User: The target is a polymerase beta nucleotidyltransferase domain-containing protein from the FCB group, and the starting design is a 94-residue minibinder. How does it sit?

Target: MALCIEDNHLEAVQRILNLHFEGMEVWAHGSRVTGVDLTPETELELVAISERPLSFEVMTAVEKAFVDSGLPFRVDIMDWAKLPESLQKQIKKEHVVVQAAAEQ

Starting design: MSHEKIKEKTKEYGIENLKKLKYFFGLSEEQVQGKVKALKKIVDEAFKELKNETDVSKIFRLLRKKAYKTDKTVLRALYHTKQQVLLDVKKENQ

Folding the sequences together gives this model.
């Protein structure tokens, strides 16, 4: 399954994720994964695959980095550990890995 | 969860998150008060435009769009607020 995103934009996203979520797996889900109703401004929907809730400060910093990045679309990133199980199951069925977990 | 309850929760969590951002970004009390007013206005406008809407993602897409044009700190507060509201909606449906 391929992520519907331009290569240079994906590289910018991955640099931000590597800086703020180093070693943490991050998935894309939603419209850019399903390919439905896409425009250049369609939000990129991400989830950081956390084992425990991420701090307010970490999530604020990553949100700020995406807003300040100059990307032509908004990035909506969620904290996996804070999601209801039903939403987790939906995302597991249809996602693309954008950043792989670091090995031990 | 009803349209009106989502609106109430959005304001409640949004104001709470603006207060947290005060300390994170070193905002003055005056700056925070102005941002609270902007948040309330944005929420009122969005919920009026989306009559009876209960889809949290759709509501917050409009809220973020309005906040982006108005105040980035309000935008940041709404980012955290979406997750809190989404959780409340899912818990109520269990």
């Amino acid at each position: 399954m391929a992520l519907c995103i331009e290569d240079n934009h994906l590289e910018a996203v991955q640099r931000i994720l590597n800086l703020h979520f180093e070693g943490m797996e991050v998935w894309a889900h939603g419209s850019r994964v399903t390919g439905v109703d896409l425009t250049p401004e369609t939000e990129l929907e991400l989830v950081a695959i956390s084992e425990r809730p991420l701090s307010f400060e970490v999530m604020t910093a990553v949100e700020k980095a995406f807003v300040d990045s100059g990307l032509p679309f908004r990035v909506d990133i969620m904290d996996w550990a804070k999601l209801p199980e039903s939403l987790q199951k939906q995302i597991k069925k249809e996602h693309v890995v954008v950043q792989a977990a670091a090995e031990q | 969860m009803s349209h009106e309850k989502i609106k109430e929760k959005t304001k409640e969590y949004g104001i709470e998150n603006l207060k947290k951002l005060k300390y994170f970004f070193g905002l003055s009390e005056e700056q925070v008060q102005g941002k609270v007013k902007a948040l309330k206005k944005i929420v009122d406008e969005a919920f009026k435009e989306l009559k009876n809407e209960t889809d949290v993602s759709k509501i917050f897409r409009l809220l973020r769009k309005k906040a982006y044009k108005t105040d980035k700190t309000v935008l940041r507060a709404l980012y955290h607020t979406k997750q809190q509201v989404l959780l409340d909606v899912k818990k109520e449906n269990q």

Expert: The structures and binding effects described here are all computed, not measured. The binder's helix 1 rests on target Phe56, Glu57 and Thr60. Helix 4 crosses that same target helix and reaches the strand around Met78 and the loop at Pro84. Helix 3 meets target Glu43 and Arg74.

User: What does the binder mutation Lys90Asp do?

Expert: The predicted effect is strongly positive, making this mutant the current lead. Both side chains touch target Pro84 from helix 4, but aspartate adds a hydrogen bond to target Ser86. A short acceptor probably suits that hydroxyl better than a long, flexible lysine.

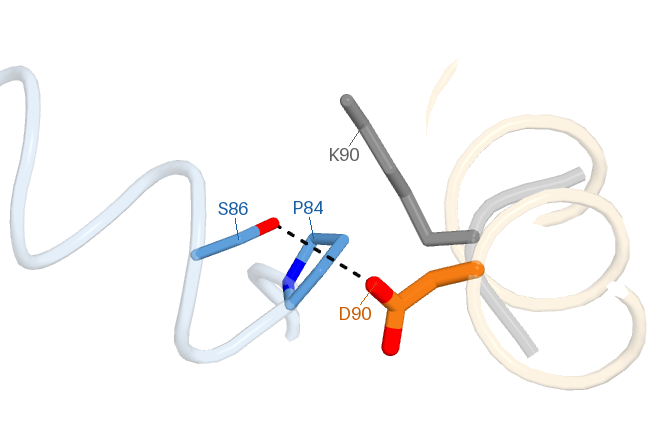
Lys90Asp beside target Pro84 and Ser86, with the old side chain gray, the new one orange and target residues blue. Only one of the repeated predictions is pictured each time, with dashes for its possible hydrogen bonds; the text counts only contacts that most of the models share.

User: What about His80Met with Gln83Tyr?

Expert: The predicted effect is strongly negative. In helix 4, His80 hydrogen-bonds to target Thr60, and Gln83 to the backbone of target Asp79. The mutant cannot be placed reliably, so losing those bonds is only a possible cause.

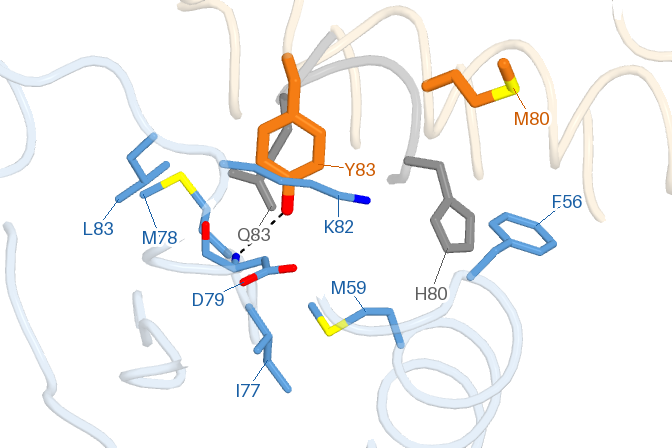
His80Met and Gln83Tyr near target Phe56, Met59, Met78 and Asp79.

User: And Arg61Asn?

Expert: This has a negative predicted effect. The helix 3 arginine only grazes target Glu43, while asparagine hydrogen-bonds to target Arg74. Removing a positive charge near the glutamate may cost more than that bond returns.

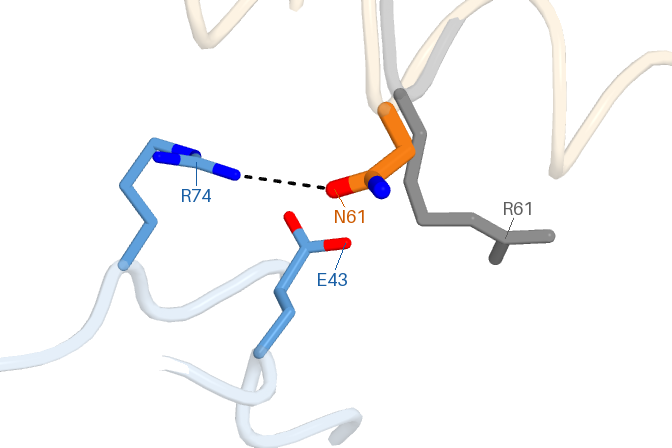
Arg61Asn with target Glu43 and Arg74.

User: How do Tyr23Lys and Phe24Leu fare?

Expert: Their predicted effect is positive, and both join the current lead. In helix 1, position 23 makes no lasting target contact either way. Leu24 keeps the ring's contacts with target Glu57 and Thr60 and adds Phe56, though binder Phe25 loses target Lys64. Leucine may fit this patch better, but neither mutation is tested alone.

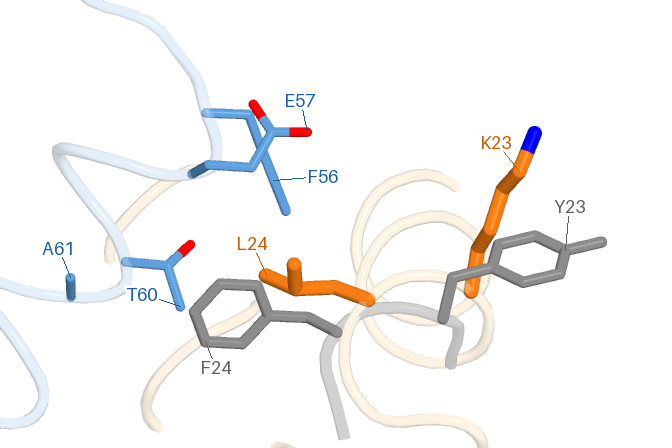
Tyr23Lys and Phe24Leu with target Phe56, Glu57 and Thr60.

User: What happens with Lys72Leu?

Expert: The predicted effect is neutral, so the current lead stands. Either side chain lies against target Val67 from helix 4, suggesting that lysine's carbon chain already supplies enough nonpolar contact.

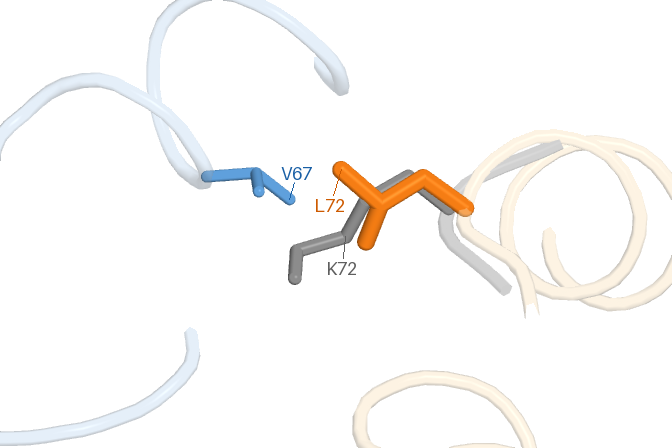
Lys72Leu beside target Val67.

User: And Lys20Glu with Arg61Lys?

Expert: Predicted binding is about unchanged. Position 20 in helix 1 stays against target Phe56 despite the charge reversal. Lys61 has a looser contact with target Glu43 but, unlike asparagine, preserves the positive charge, which may be what matters there.

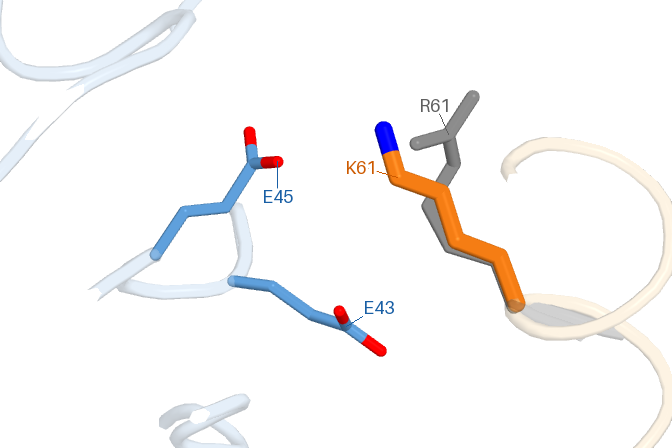
Arg61Lys near target Glu43 and Glu45.

User: What about Lys65Asp with Lys82Trp?

Expert: The pair is negative in the predictions. In helix 3, Asp65 turns a packing contact with target Arg74 into a salt bridge. Binder Trp82, in helix 4, gives up the bridge to target Asp76 and leans on Met78 instead. Target Glu43 also switches its bridge from binder Arg64 to Arg61. The original charge pairs may be worth more than their replacements.

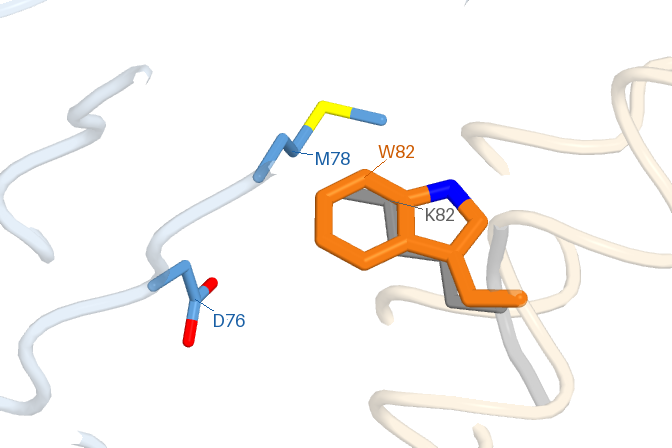
Lys82Trp with target Asp76 and Met78.

User: And Leu75Ile with His80Ile?

Expert: A large negative effect is predicted. In the current lead, these helix 4 residues cover target Val67 and the Phe56, Met59 and Thr60 patch, respectively. No dependable bound structure emerges for the mutant. Isoleucine cannot replace histidine's hydrogen bond, though either mutation could be responsible.

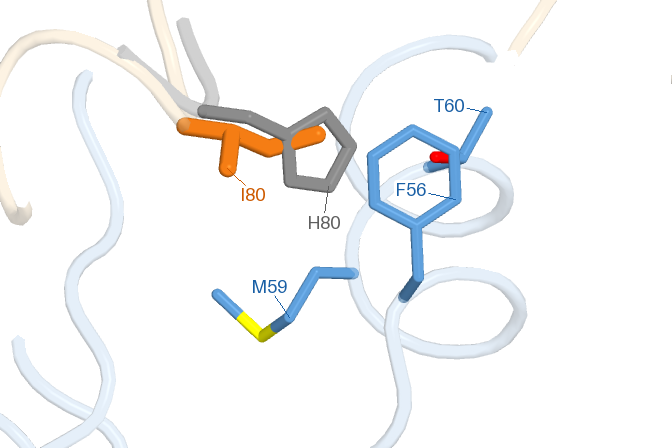
His80Ile near target Phe56, Met59 and Thr60.

User: What does Leu21Tyr do?

Expert: Its predicted effect is strongly negative. Tyrosine keeps this helix 1 position on target Phe56 and adds Thr60, but its neighbors shift. Binder Leu24 loses target Glu57, and target Glu63 packs against binder His80 instead of Arg76. The ring probably crowds a space that suits leucine.

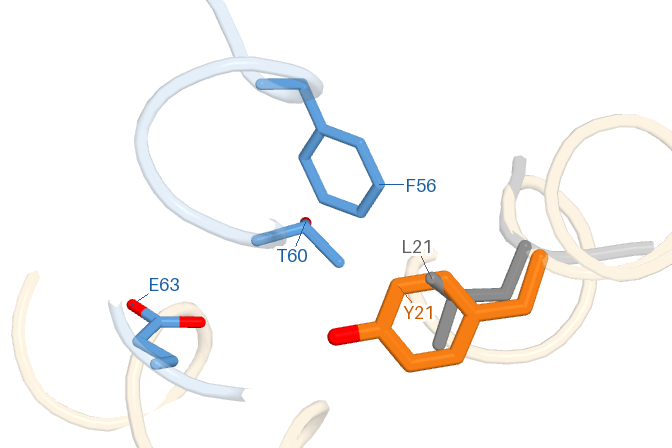
Leu21Tyr with target Phe56, Thr60 and Glu63.

User: How about His80Thr with Leu87Trp?

Expert: The computed effect is large and negative. Thr80 retains target Phe56 but loses Met59 and Thr60, including the hydrogen bond. Farther along helix 4, Trp87 spreads from target Pro84 onto target Lys82 and Leu83. The losses at position 80 are a plausible cause, although tryptophan's bulk could contribute.

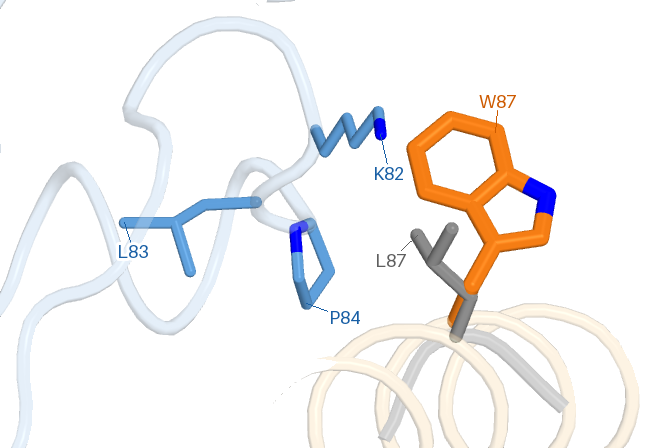
Leu87Trp beside target Lys82, Leu83 and Pro84.

User: And Arg76Ile with Tyr79Ser?

Expert: The predicted effect is positive, and both helix 4 mutations enter the current lead. Ile76 still lies against target Glu63 and Lys64, without arginine's salt bridge to Glu63. Ser79 only skims that glutamate, giving up tyrosine's contacts with target Met59 and Ile77, including a backbone hydrogen bond. Elsewhere, binder Leu21 gains target Thr60, binder Phe25 regains target Lys64, and binder Arg64 bonds to the backbone of target Val75. Smaller side chains may let the other helices settle closer, though the two contributions cannot be separated.

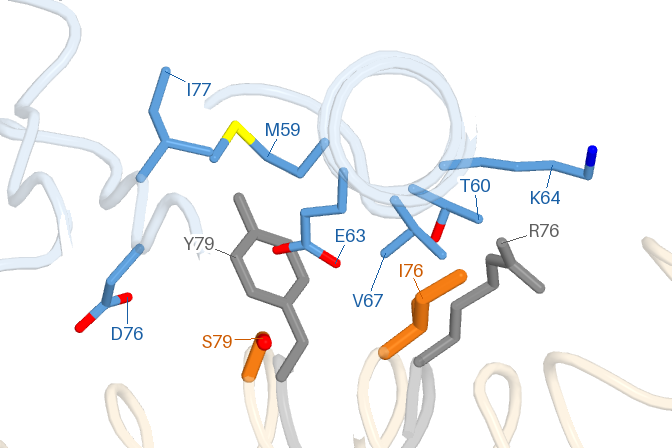
Arg76Ile and Tyr79Ser with target Met59, Glu63, Lys64 and Ile77.

User: What about Leu87Val?

Expert: It is neutral in the predictions. The shorter valine hardly reaches target Lys82 and Pro84, so leucine's packing there seems to add little.

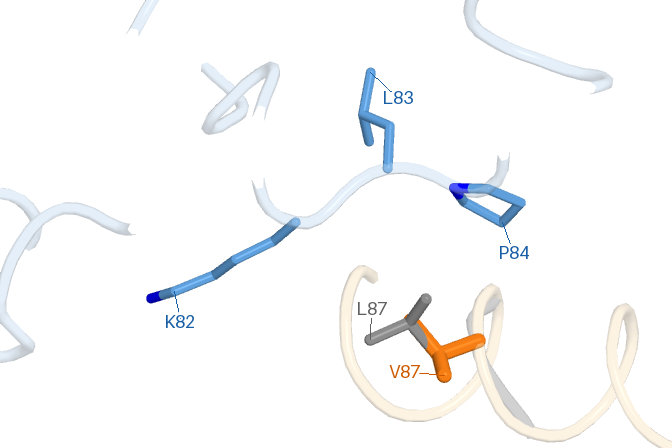
Leu87Val near target Lys82, Leu83 and Pro84.

User: And Lys20Arg with Lys72Pro?

Expert: No appreciable effect is predicted. The positions keep their respective contacts with target Phe56 and Val67, and binder Ser79 gains a hydrogen bond to target Glu63. Proline often disrupts helices, but may be tolerated this early in helix 4.

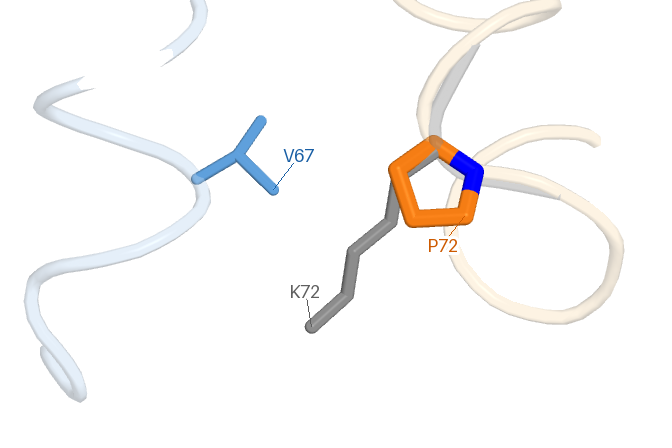
Lys72Pro beside target Val67.

User: How do Leu86Ile and Leu87Val fare?

Expert: Together they have a neutral predicted effect. Binder Ile86 keeps target Pro84 and adds target Leu87, while binder Val87 withdraws from Pro84 and only brushes target Lys82. This stretch of helix 4 appears to accept several aliphatic shapes.

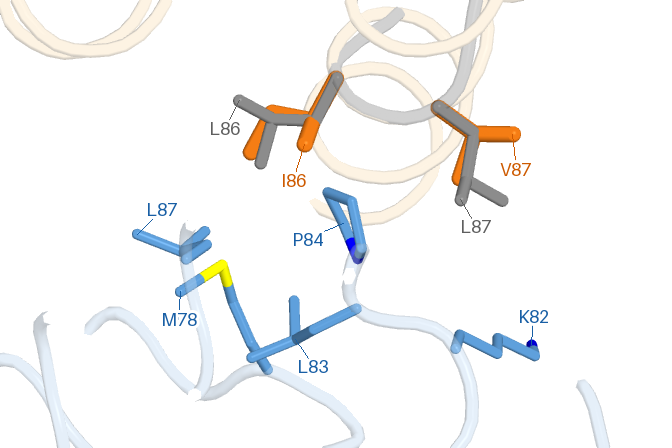
Leu86Ile and Leu87Val with target Lys82, Pro84 and Leu87.

User: What about Leu24Tyr with Gln83Ser?

Expert: Predicted binding stays about level. Tyr24 holds target Glu57 and Thr60 but loses Phe56. Ser83 gives up target Met78 and the backbone bond to Asp79. The contacts do not explain why these losses cost so little.

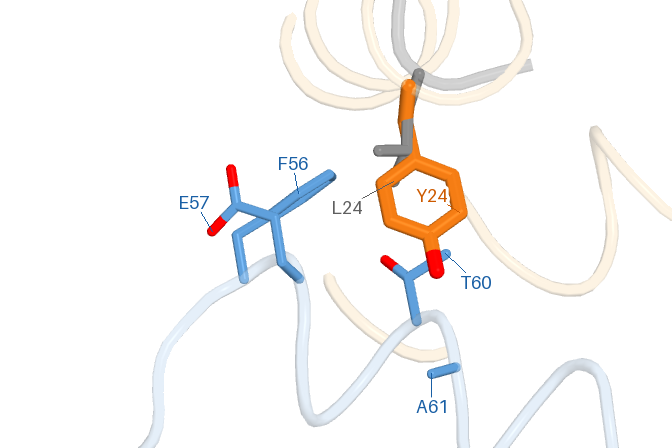
Leu24Tyr near target Phe56, Glu57 and Thr60.

User: And Lys20Arg alone?

Expert: The predicted effect is neutral. Arginine rests on target Phe56 as lysine and glutamate do, so the contact probably depends on the carbon chain more than the charged tip.

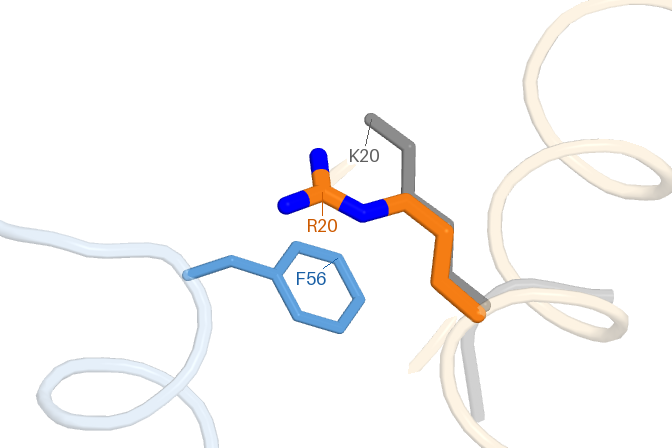
Lys20Arg beside target Phe56.

User: What happens with Leu24Tyr and His80Lys?

Expert: This mutant is predicted to roughly match the current lead. Lys80 loses target Met59 but keeps Phe56 and the Thr60 hydrogen bond, adding a salt bridge to Glu63. That may offset losses in helix 1, where Tyr24 and Asn17 leave target Phe56 and Leu21 leaves target Thr60.

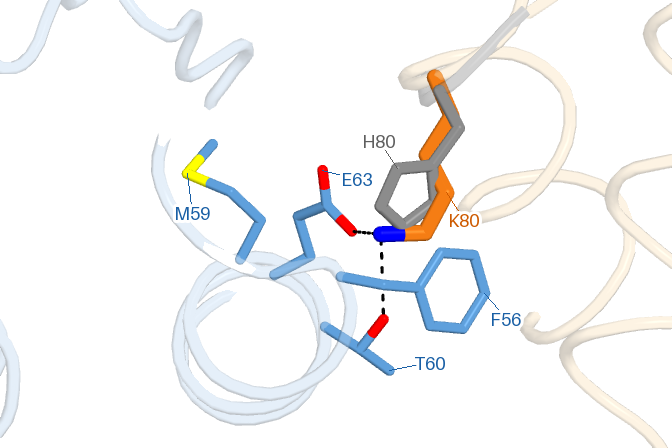
His80Lys with target Phe56, Met59, Thr60 and Glu63.

User: And His80Asn?

Expert: Its computed effect is neutral. Asparagine loses target Met59 but stays on Phe56 and hydrogen-bonds to both Thr60 and Glu63. Histidine's ring seems dispensable when another polar group takes over its bonding.

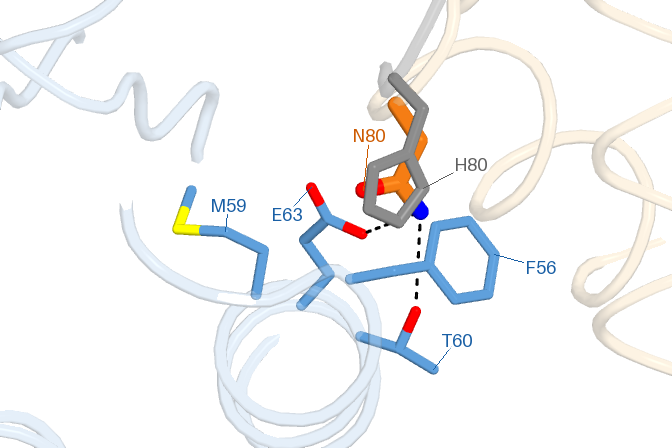
His80Asn with target Phe56, Met59, Thr60 and Glu63.

User: What about Leu21Ser with His80Ser?

Expert: The predicted effect is negative. Both serines make only glancing contact with target Phe56. Leucine's packing on target Thr60 disappears, as does histidine's hydrogen bond to it. Serine is probably too short at one or both positions.

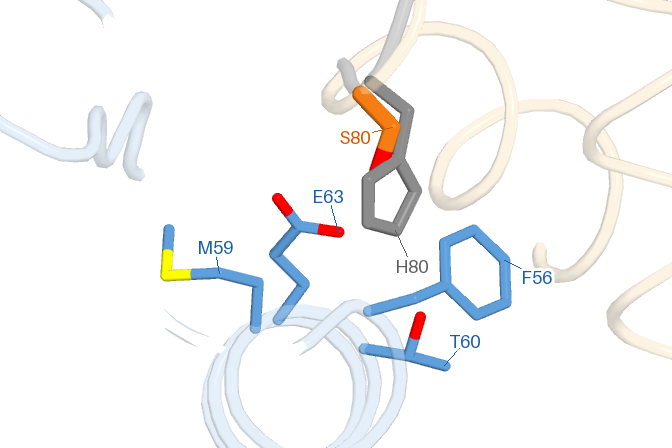
His80Ser near target Phe56, Met59, Thr60 and Glu63.

User: Which design comes out best overall?

Expert: The best carries Tyr23Lys, Phe24Leu, Arg76Ile, Tyr79Ser and Lys90Asp. Its predicted binding is far better than the starting design's, and its interface is modelled with confidence.

Final design: MSHEKIKEKTKEYGIENLKKLKKLFGLSEEQVQGKVKALKKIVDEAFKELKNETDVSKIFRLLRKKAYKTDKTVLIALSHTKQQVLLDVDKENQ

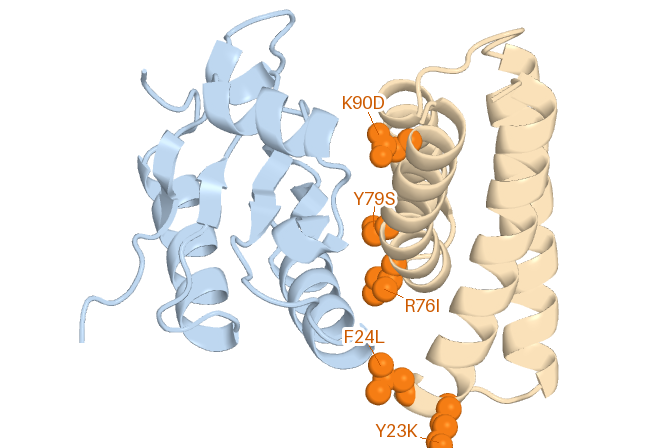
The whole final complex, with the target pale blue, the binder pale orange and side chains that differ from the start as orange spheres.

User: What does this target want from a binder?

Expert: The predictions favor snug nonpolar packing along the target helix from Phe56 to Lys64, supplied by binder Leu21, Leu24, Phe25 and Ile76, with a small Ser79 alongside. At binder position 80 they favor a polar side chain that bonds to target Thr60, as histidine, asparagine and lysine do. Aspartate at binder position 90, facing target Ser86, gives the clearest single gain. The predictions also appear to favor positive charges at binder positions 61 and 64 near target Glu43, and at 82 near target Asp76. Binder positions 20, 72 and 86 tolerate the mutations tried, and 87 accepts valine.

The clearest things to avoid in the binder are tyrosine at 21 and asparagine at 61. Mutants with methionine, isoleucine, threonine or serine at 80 are also disfavored, though each carries a second mutation that may share the blame.